# Substitutions in a nanobody against a DUF4253 protein

The target was a DUF4253 domain-containing protein from an unclassified Nocardiopsis, possibly a single domain of the full protein. Its binding site lay across several β-strands and their adjoining loops.

Target sequence: MNTEEAVERLEEHITNTVAVLPETLELEPVGPVIKGASCDDPTDGGSQDRVMAARSYWLTGLPVEDNEANAELLHQYWTDHGYVMVHDDRPDDMYIAVRNEEDAFSLALRSNIDGKLSISASSPCFWPEGTPPA

Starting nanobody (VHH): EVQLVESGGGLVQAGGSLRLSCAASGFTLEDSDVYWYRQAPGKEREWVAAILLFPGILYADSVKGRFTISRDNSKNTVYLQMNSLKPEDTAVYYCNVIPWKGRVPEDEYWGQGTQVTVSS

Folding the sequences together gives this model.
Amino acid sequence: MNTEEAVERLEEHITNTVAVLPETLELEPVGPVIKGASCDDPTDGGSQDRVMAARSYWLTGLPVEDNEANAELLHQYWTDHGYVMVHDDRPDDMYIAVRNEEDAFSLALRSNIDGKLSISASSPCFWPEGTPPA
Amino acid sequence: EVQLVESGGGLVQAGGSLRLSCAASGFTLEDSDVYWYRQAPGKEREWVAAILLFPGILYADSVKGRFTISRDNSKNTVYLQMNSLKPEDTAVYYCNVIPWKGRVPEDEYWGQGTQVTVSS
Repeated sequence: MNTEEAVERLEEHITNTVAVLPETLELEPVGPVIKGASCDDPTDGGSQDRVMAARSYWLTGLPVEDNEANAELLHQYWTDHGYVMVHDDRPDDMYIAVRNEEDAFSLALRSNIDGKLSISASSPCFWPEGTPPA
Repeated sequence: EVQLVESGGGLVQAGGSLRLSCAASGFTLEDSDVYWYRQAPGKEREWVAAILLFPGILYADSVKGRFTISRDNSKNTVYLQMNSLKPEDTAVYYCNVIPWKGRVPEDEYWGQGTQVTVSS
């Protein structure tokens, strides 16, 4: 998996996840598409060049009063599609984090204090060109 | 009242260092996502570094190994330590904050920016 493929998979994870939400949903970018972010473990001696990709969106077009129902739709989707729950802090906080067991991509649902939802995705570490440098 | 104030910019020679600060009032940075961006004259604004609740601390490839982002919760301040500065790092640097807790009227906040100029 190279950088271009990692970004495509981020968007695919997000698109498939939010497809269970009402059709009024609109995705509004939060920050940039993060590419080439460092994710090397300094203790493994030779992997300083590995990177990760990440992407976040606001989930707009959803009534705030529906947040718990919509969070449950996402929870069900993730449970049914091979994601493991890493965090589910409901009802105290609207925060759900998952990791896909097949490809190790992670996603999270959060709301701010006003109930505006966001969805985020991040890749595992990968080589920018898809393979270790020569 | 909610405010973000960037500081620490200035003129420095290539190879030098600066530490930028983004100080917040009205909400806590501990419970916030913080991005640093920069914008050079005639260029689009680009992301530089982030300290996010999820997935964590991230750096753009162009600054990896030279820049370090950190947070001091006791001062409600995020820092960008910039080492080995190059002329191409010359830009106005902005912090952008998305608070996840605390009562605030906006979804995200921007500082007014601090100028960094690196002479060759």

All structures and effects on binding described here were computational predictions, not measurements. Numbering is sequential along each chain and follows no antibody scheme.

Initially, the binder's Tyr35, Tyr37 and Trp47 gathered around target Pro32, while its Trp100 lay against target Trp58 and the strand carrying Arg110. Binder Asp33, Lys101 and Asp107 formed salt bridges with target Arg110, Asp93 and Lys116, respectively. Each trial modified the best binder so far, called the working design, and was compared with it.

## 1. Trp100→Tyr

The CDR3 substitution Trp100→Tyr came out about level in the prediction and was not kept. Tyrosine still rested on target Trp58, Arg110, Ser111 and Asn112, losing Ser118 but gaining a backbone hydrogen bond with Ile113. A smaller aromatic ring bearing a polar group could apparently fill much the same role.

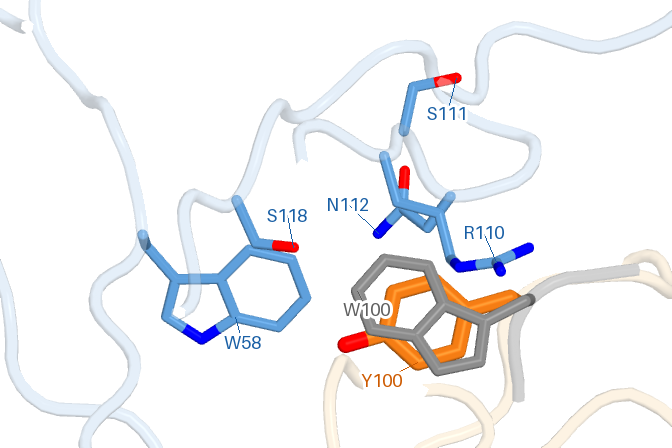
Trp100→Tyr is shown with the old side chain in gray, the new in orange, and target Trp58, Arg110, Ser111, Asn112 and Ser118 in blue. Each close-up shows one of several predicted models, with close polar atoms joined by dashes; the discussion ignores those that don't recur across predictions.

## 2. Leu52→Val/Phe54→Tyr/Pro55→Leu

In CDR2, Leu52→Val/Phe54→Tyr/Pro55→Leu came out ahead in the prediction and became the working design. Residue 54 moved from target Ser106, Leu107, Ala108 and Ser120 to Tyr95 and Arg110. Leu55 retained proline's contact with target Met52 but not Ser122, and Val52 had no consistent partner. This trial alone could not assign the gain to any one substitution.

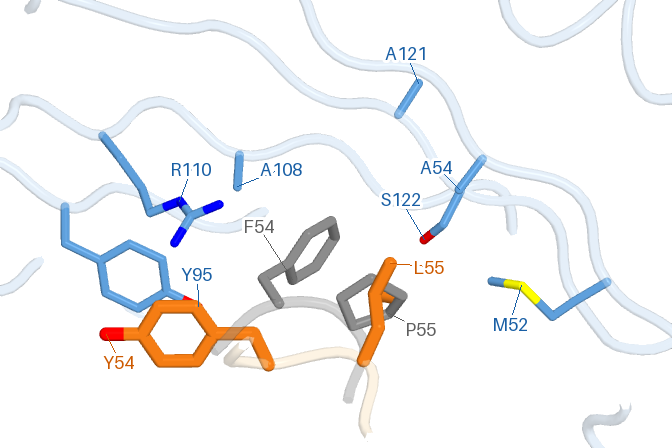
Phe54→Tyr and Pro55→Leu are shown with target residues including Met52, Tyr95, Arg110 and Ser122.

## 3. Asp107→Gln

The prediction put Asp107→Gln, in CDR3, behind the working design. Aspartate had formed a salt bridge with target Lys116 and a hydrogen bond with Asn112. Glutamine still touched target Trp58 and hydrogen-bonded to Lys116, but lacked the charge. Losing the ion pair probably outweighed any relief of repulsion from nearby target Asp114.

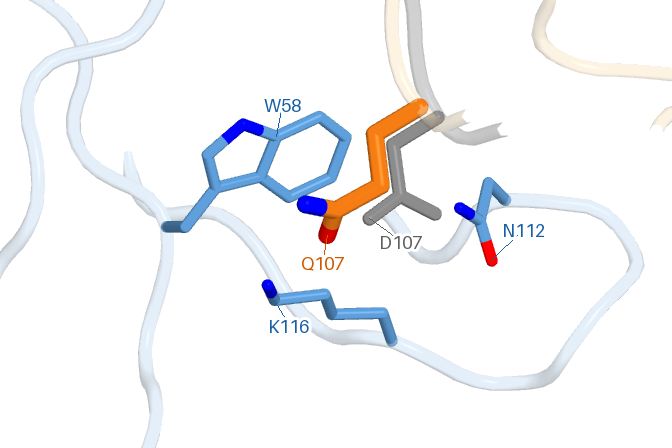
Asp107→Gln is shown beside target Trp58, Asn112 and Lys116.

## 4. Tyr59→Pro

With Tyr59→Pro in CDR2, the prediction was essentially unchanged, and tyrosine stayed. It had only grazed target Gly36 and Ala37, whereas proline settled against Ser38. Binder Lys64 also gained a salt bridge with target Asp49, but these added contacts brought no evident benefit.

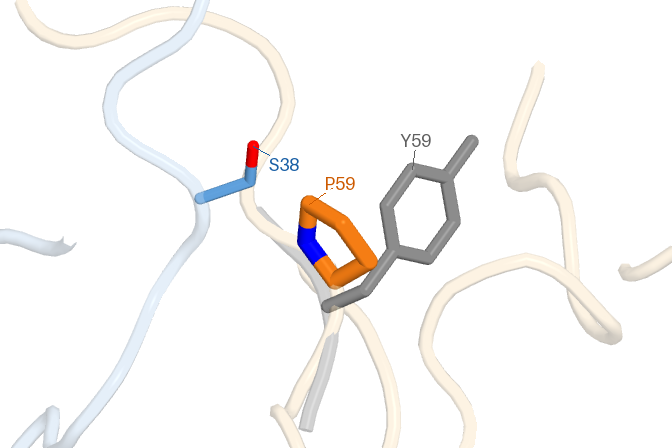
Tyr59→Pro is shown next to target Ser38.

## 5. Tyr35→His/Tyr54→Ile/Pro99→Asp

Tyr35→His/Tyr54→Ile/Pro99→Asp, spanning all three CDRs, fell far behind in the prediction. Beforehand, Tyr35 had covered target Gly31 and Pro32, Tyr54 had met target Tyr95 and Arg110, and Pro99 had brushed target Asn112. The variant could not be placed reliably on the target, so neither its contacts nor the responsible substitution could be identified.

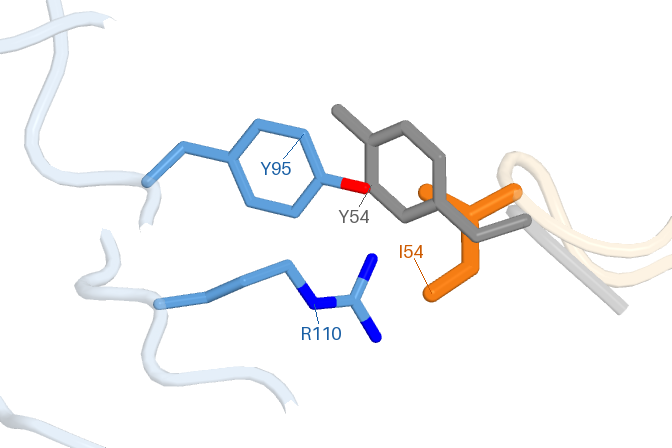
Tyr54→Ile is shown with target Tyr95 and Arg110.

## 6. Asp107→Gly

Asp107→Gly came out behind in the prediction. Without a side chain, this CDR3 position lost its salt bridge to target Lys116 and kept only faint contact with Trp58 and Asn112. Together with the glutamine result, this suggested that the negative charge was useful here.

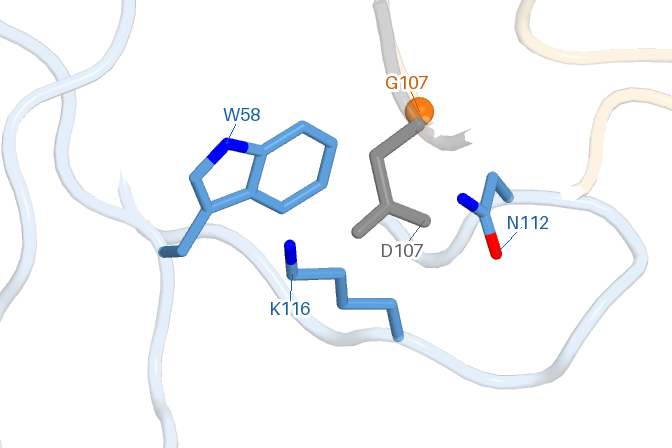
Asp107→Gly is shown beside target Trp58, Asn112 and Lys116.

## 7. Tyr54→Phe

The CDR2 reversion Tyr54→Phe left the design behind in the prediction. Both rings lay against target Tyr95 and Arg110, so local contacts did not explain the difference. Elsewhere, binder Lys101 lost its salt bridge with target Asp93, which may have contributed.

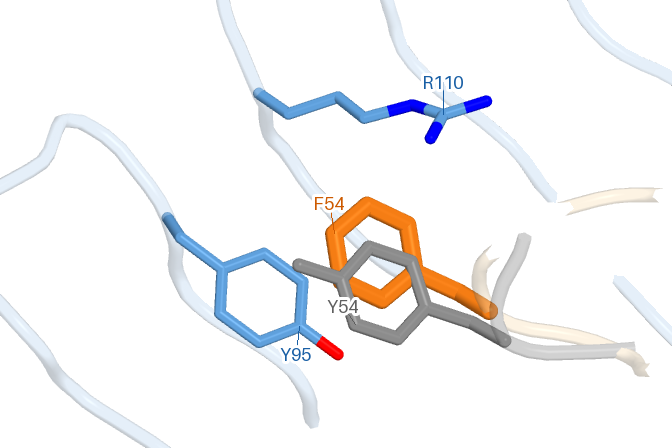
Tyr54→Phe is shown with target Tyr95 and Arg110.

## 8. Arg103→Tyr

Arg103→Tyr, in CDR3, finished neither ahead nor behind in the prediction and was not adopted. Arginine had skimmed target Ile113, and tyrosine made similarly light contact with Ile113 and Asp114. Neither side chain seemed to contribute much in this design.

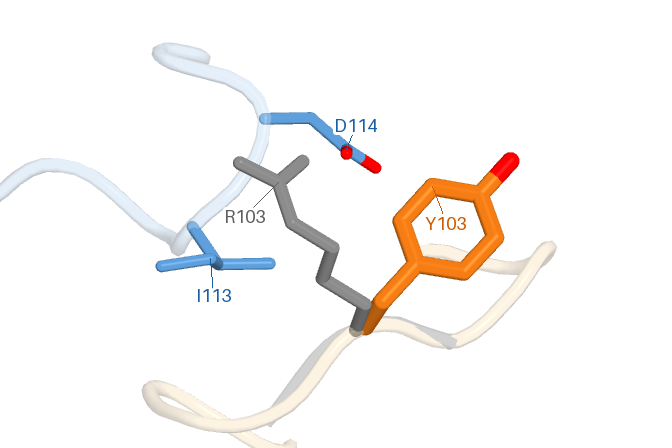
Arg103→Tyr is shown near target Ile113 and Asp114.

## 9. Trp100→Phe

The variant carrying Trp100→Phe came out behind in the prediction. The smaller CDR3 ring kept target Arg110, Ser111 and Asn112 but no longer reached Trp58, and binder Tyr35 lost contact with target Gly31. Tyrosine had preserved the Trp58 contact in trial 1, so reach, perhaps aided by a polar group, appeared to matter beyond aromatic character.

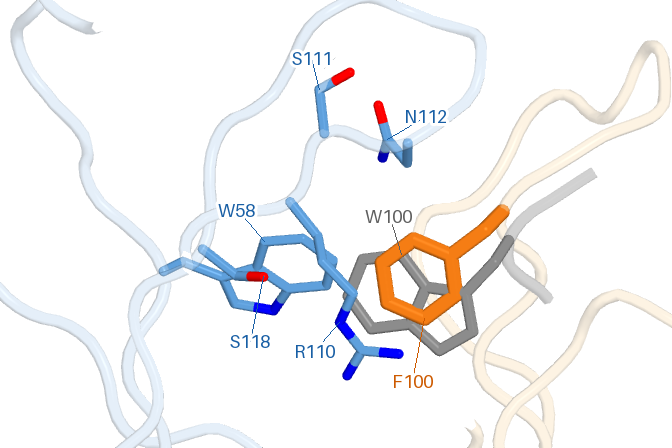
Trp100→Phe is shown among target Trp58, Arg110, Ser111, Asn112 and Ser118.

## 10. Gly102→Ser

Gly102→Ser, in CDR3, moved ahead in the prediction and was carried forward. Like glycine, serine hardly met target Ile113, but its neighbors' contacts shifted. Binder Trp100 regained target Ser118, and binder Arg103 formed a salt bridge with target Asp114. Binder Asp107 lost its hydrogen bond to target Asn112 but no longer sat close to the like-charged Asp114. Replacing a flexible glycine may have favored a better-fitting loop shape.

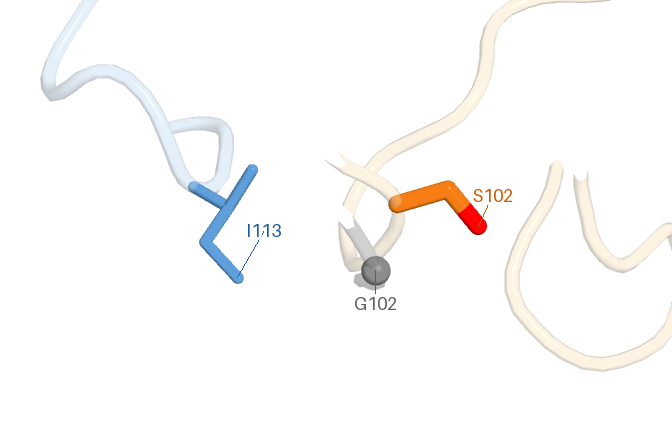
Gly102→Ser is shown next to target Ile113.

## 11. Tyr54→Ile

On its own, Tyr54→Ile came out ahead in the prediction and joined the working design. By this stage the CDR2 tyrosine leaned only on target Arg110, whereas isoleucine engaged Tyr95 as well. Its compact, branched side chain may have fitted this surface better than a ring. A hydroxyl was therefore not required here, and isoleucine alone was unlikely to explain the setback in trial 5.

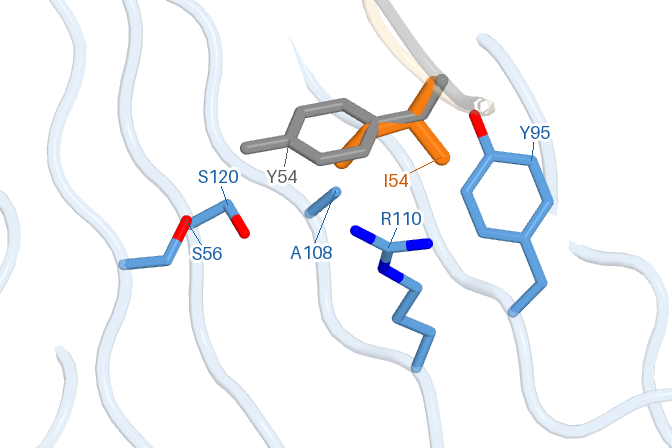
Tyr54→Ile is shown with target Ser56, Tyr95, Ala108, Arg110 and Ser120.

## 12. Ile54→Phe/Trp100→Phe/Asp107→Glu

The prediction placed Ile54→Phe/Trp100→Phe/Asp107→Glu far behind. Phe54 scarcely reached target Tyr95 and Arg110, and Phe100 lost target Ser111 and Ser118, although it kept Trp58. The longer Glu107 preserved the salt bridge to target Lys116 but left Trp58 and approached the like-charged Glu28. Each phenylalanine had been unfavorable singly in earlier designs, so the effect of glutamate remained unresolved.

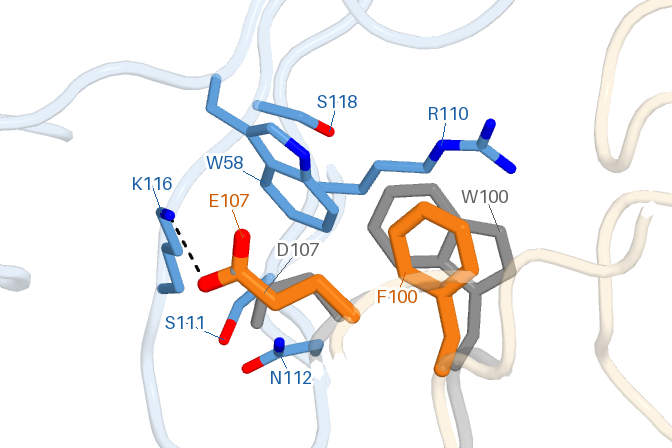
Trp100→Phe and Asp107→Glu are shown with target residues including Trp58, Arg110 and Lys116.

## 13. Asp33→Ile/Ile54→Tyr/Lys101→Met

Combining Asp33→Ile/Ile54→Tyr/Lys101→Met put the design far behind in the prediction. The nonpolar replacements in CDR1 and CDR3 removed the salt bridges to target Arg110 and Asp93. Tyr54 gained a hydrogen bond to target Ser120 but lost Tyr95. The missing ion pairs were a plausible cause, though neither charged residue was substituted alone.

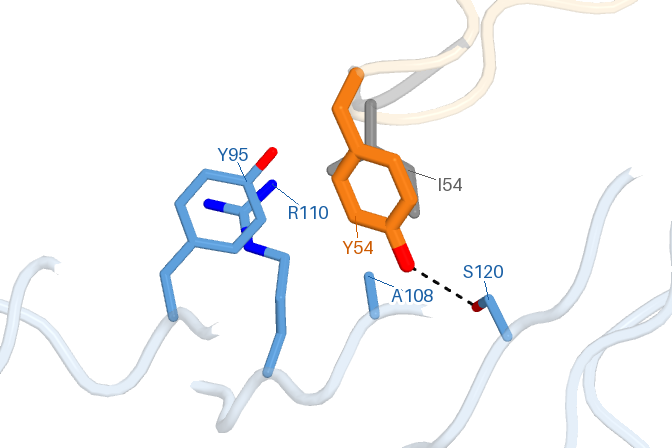
Ile54→Tyr is shown with target Tyr95, Ala108, Arg110 and Ser120.

## 14. Tyr35→Met/Trp100→Tyr/Asp107→Gln

Tyr35→Met/Trp100→Tyr/Asp107→Gln came out behind by a wide margin in the prediction. In CDR1, flexible methionine did not replace the flat ring that had covered target Gly31 and Pro32, and binder Trp47 also lost Pro32. Tyr100 hydrogen-bonded to target Arg110 but gave up Trp58, Ser111 and Ser118, while Gln107 lacked the salt bridge to target Lys116. The decline probably reflected several of these losses together.

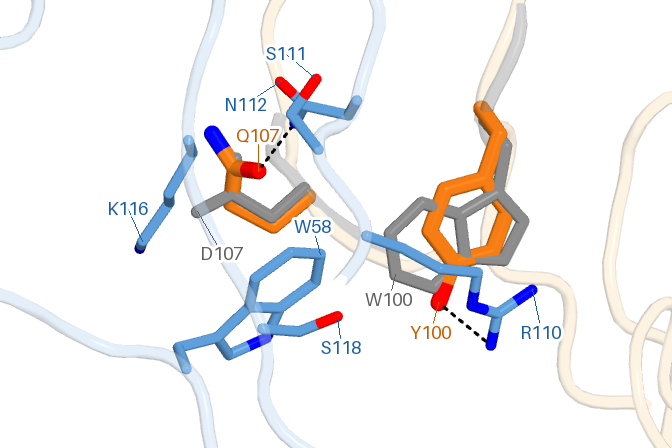
Trp100→Tyr and Asp107→Gln are shown with target residues including Trp58, Arg110 and Lys116.

## 15. Leu55→Pro

The CDR2 reversion Leu55→Pro came out far behind in the prediction. Leucine had by now only glancing contact with target Met52, Ala54 and Ser122, and proline just brushed Met52. However, binder Ile54 lost target Arg110, and binder Tyr35 lost target Gly31. Proline restricts the backbone and lacks an amide hydrogen, so it may have reshaped the loop and disturbed other contacts.

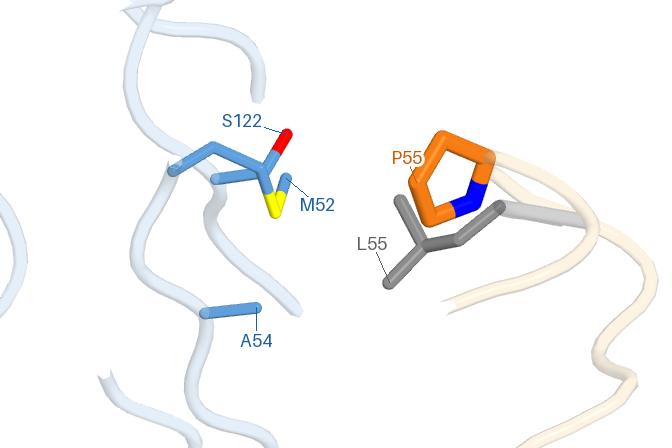
Leu55→Pro is shown near target Met52, Ala54 and Ser122.

## The final design and what the predictions favored

The best design carried Leu52→Val/Phe54→Ile/Pro55→Leu/Gly102→Ser. It came out far ahead of the starting nanobody in the prediction, with a confidently modelled interface.

Final sequence: EVQLVESGGGLVQAGGSLRLSCAASGFTLEDSDVYWYRQAPGKEREWVAAIVLILGILYADSVKGRFTISRDNSKNTVYLQMNSLKPEDTAVYYCNVIPWKSRVPEDEYWGQGTQVTVSS

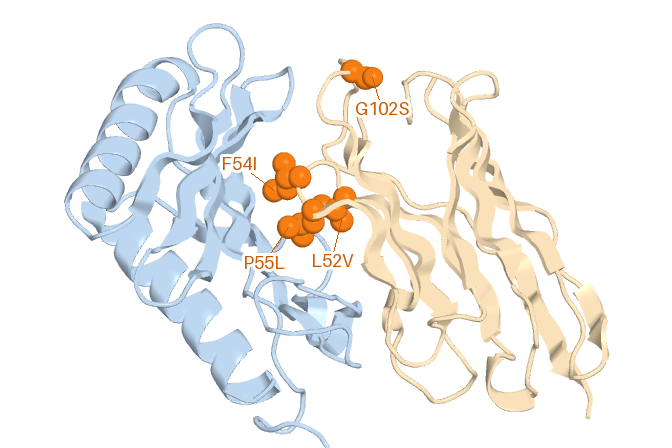
The final complex is shown with the target in pale blue, the binder in pale orange, and side chains that differ from the start as orange spheres.

The predictions favored a large aromatic residue at binder position 100, spanning target Trp58 and the Arg110–Asn112 strand. Tryptophan filled this role, and tyrosine matched it in the starting design. Binder Tyr35, Tyr37 and Trp47 provided an aromatic surface around target Pro32, although none was tested singly. At binder position 54, facing target Tyr95 and Arg110, isoleucine was preferred to tyrosine, and tyrosine to phenylalanine.

Complementary charges accompanied this packing. The clearest support was for binder Asp107 opposite target Lys116. The pairing of binder Asp33 and Lys101 with target Arg110 and Asp93 also appeared worth preserving, on less direct evidence.

Loop residues with little direct contact mattered too, with Leu55 and Ser102 favored in the binder, presumably through loop shape. The predictions argued against proline at binder position 55, phenylalanine at 54 or 100, and removing the negative charge at 107.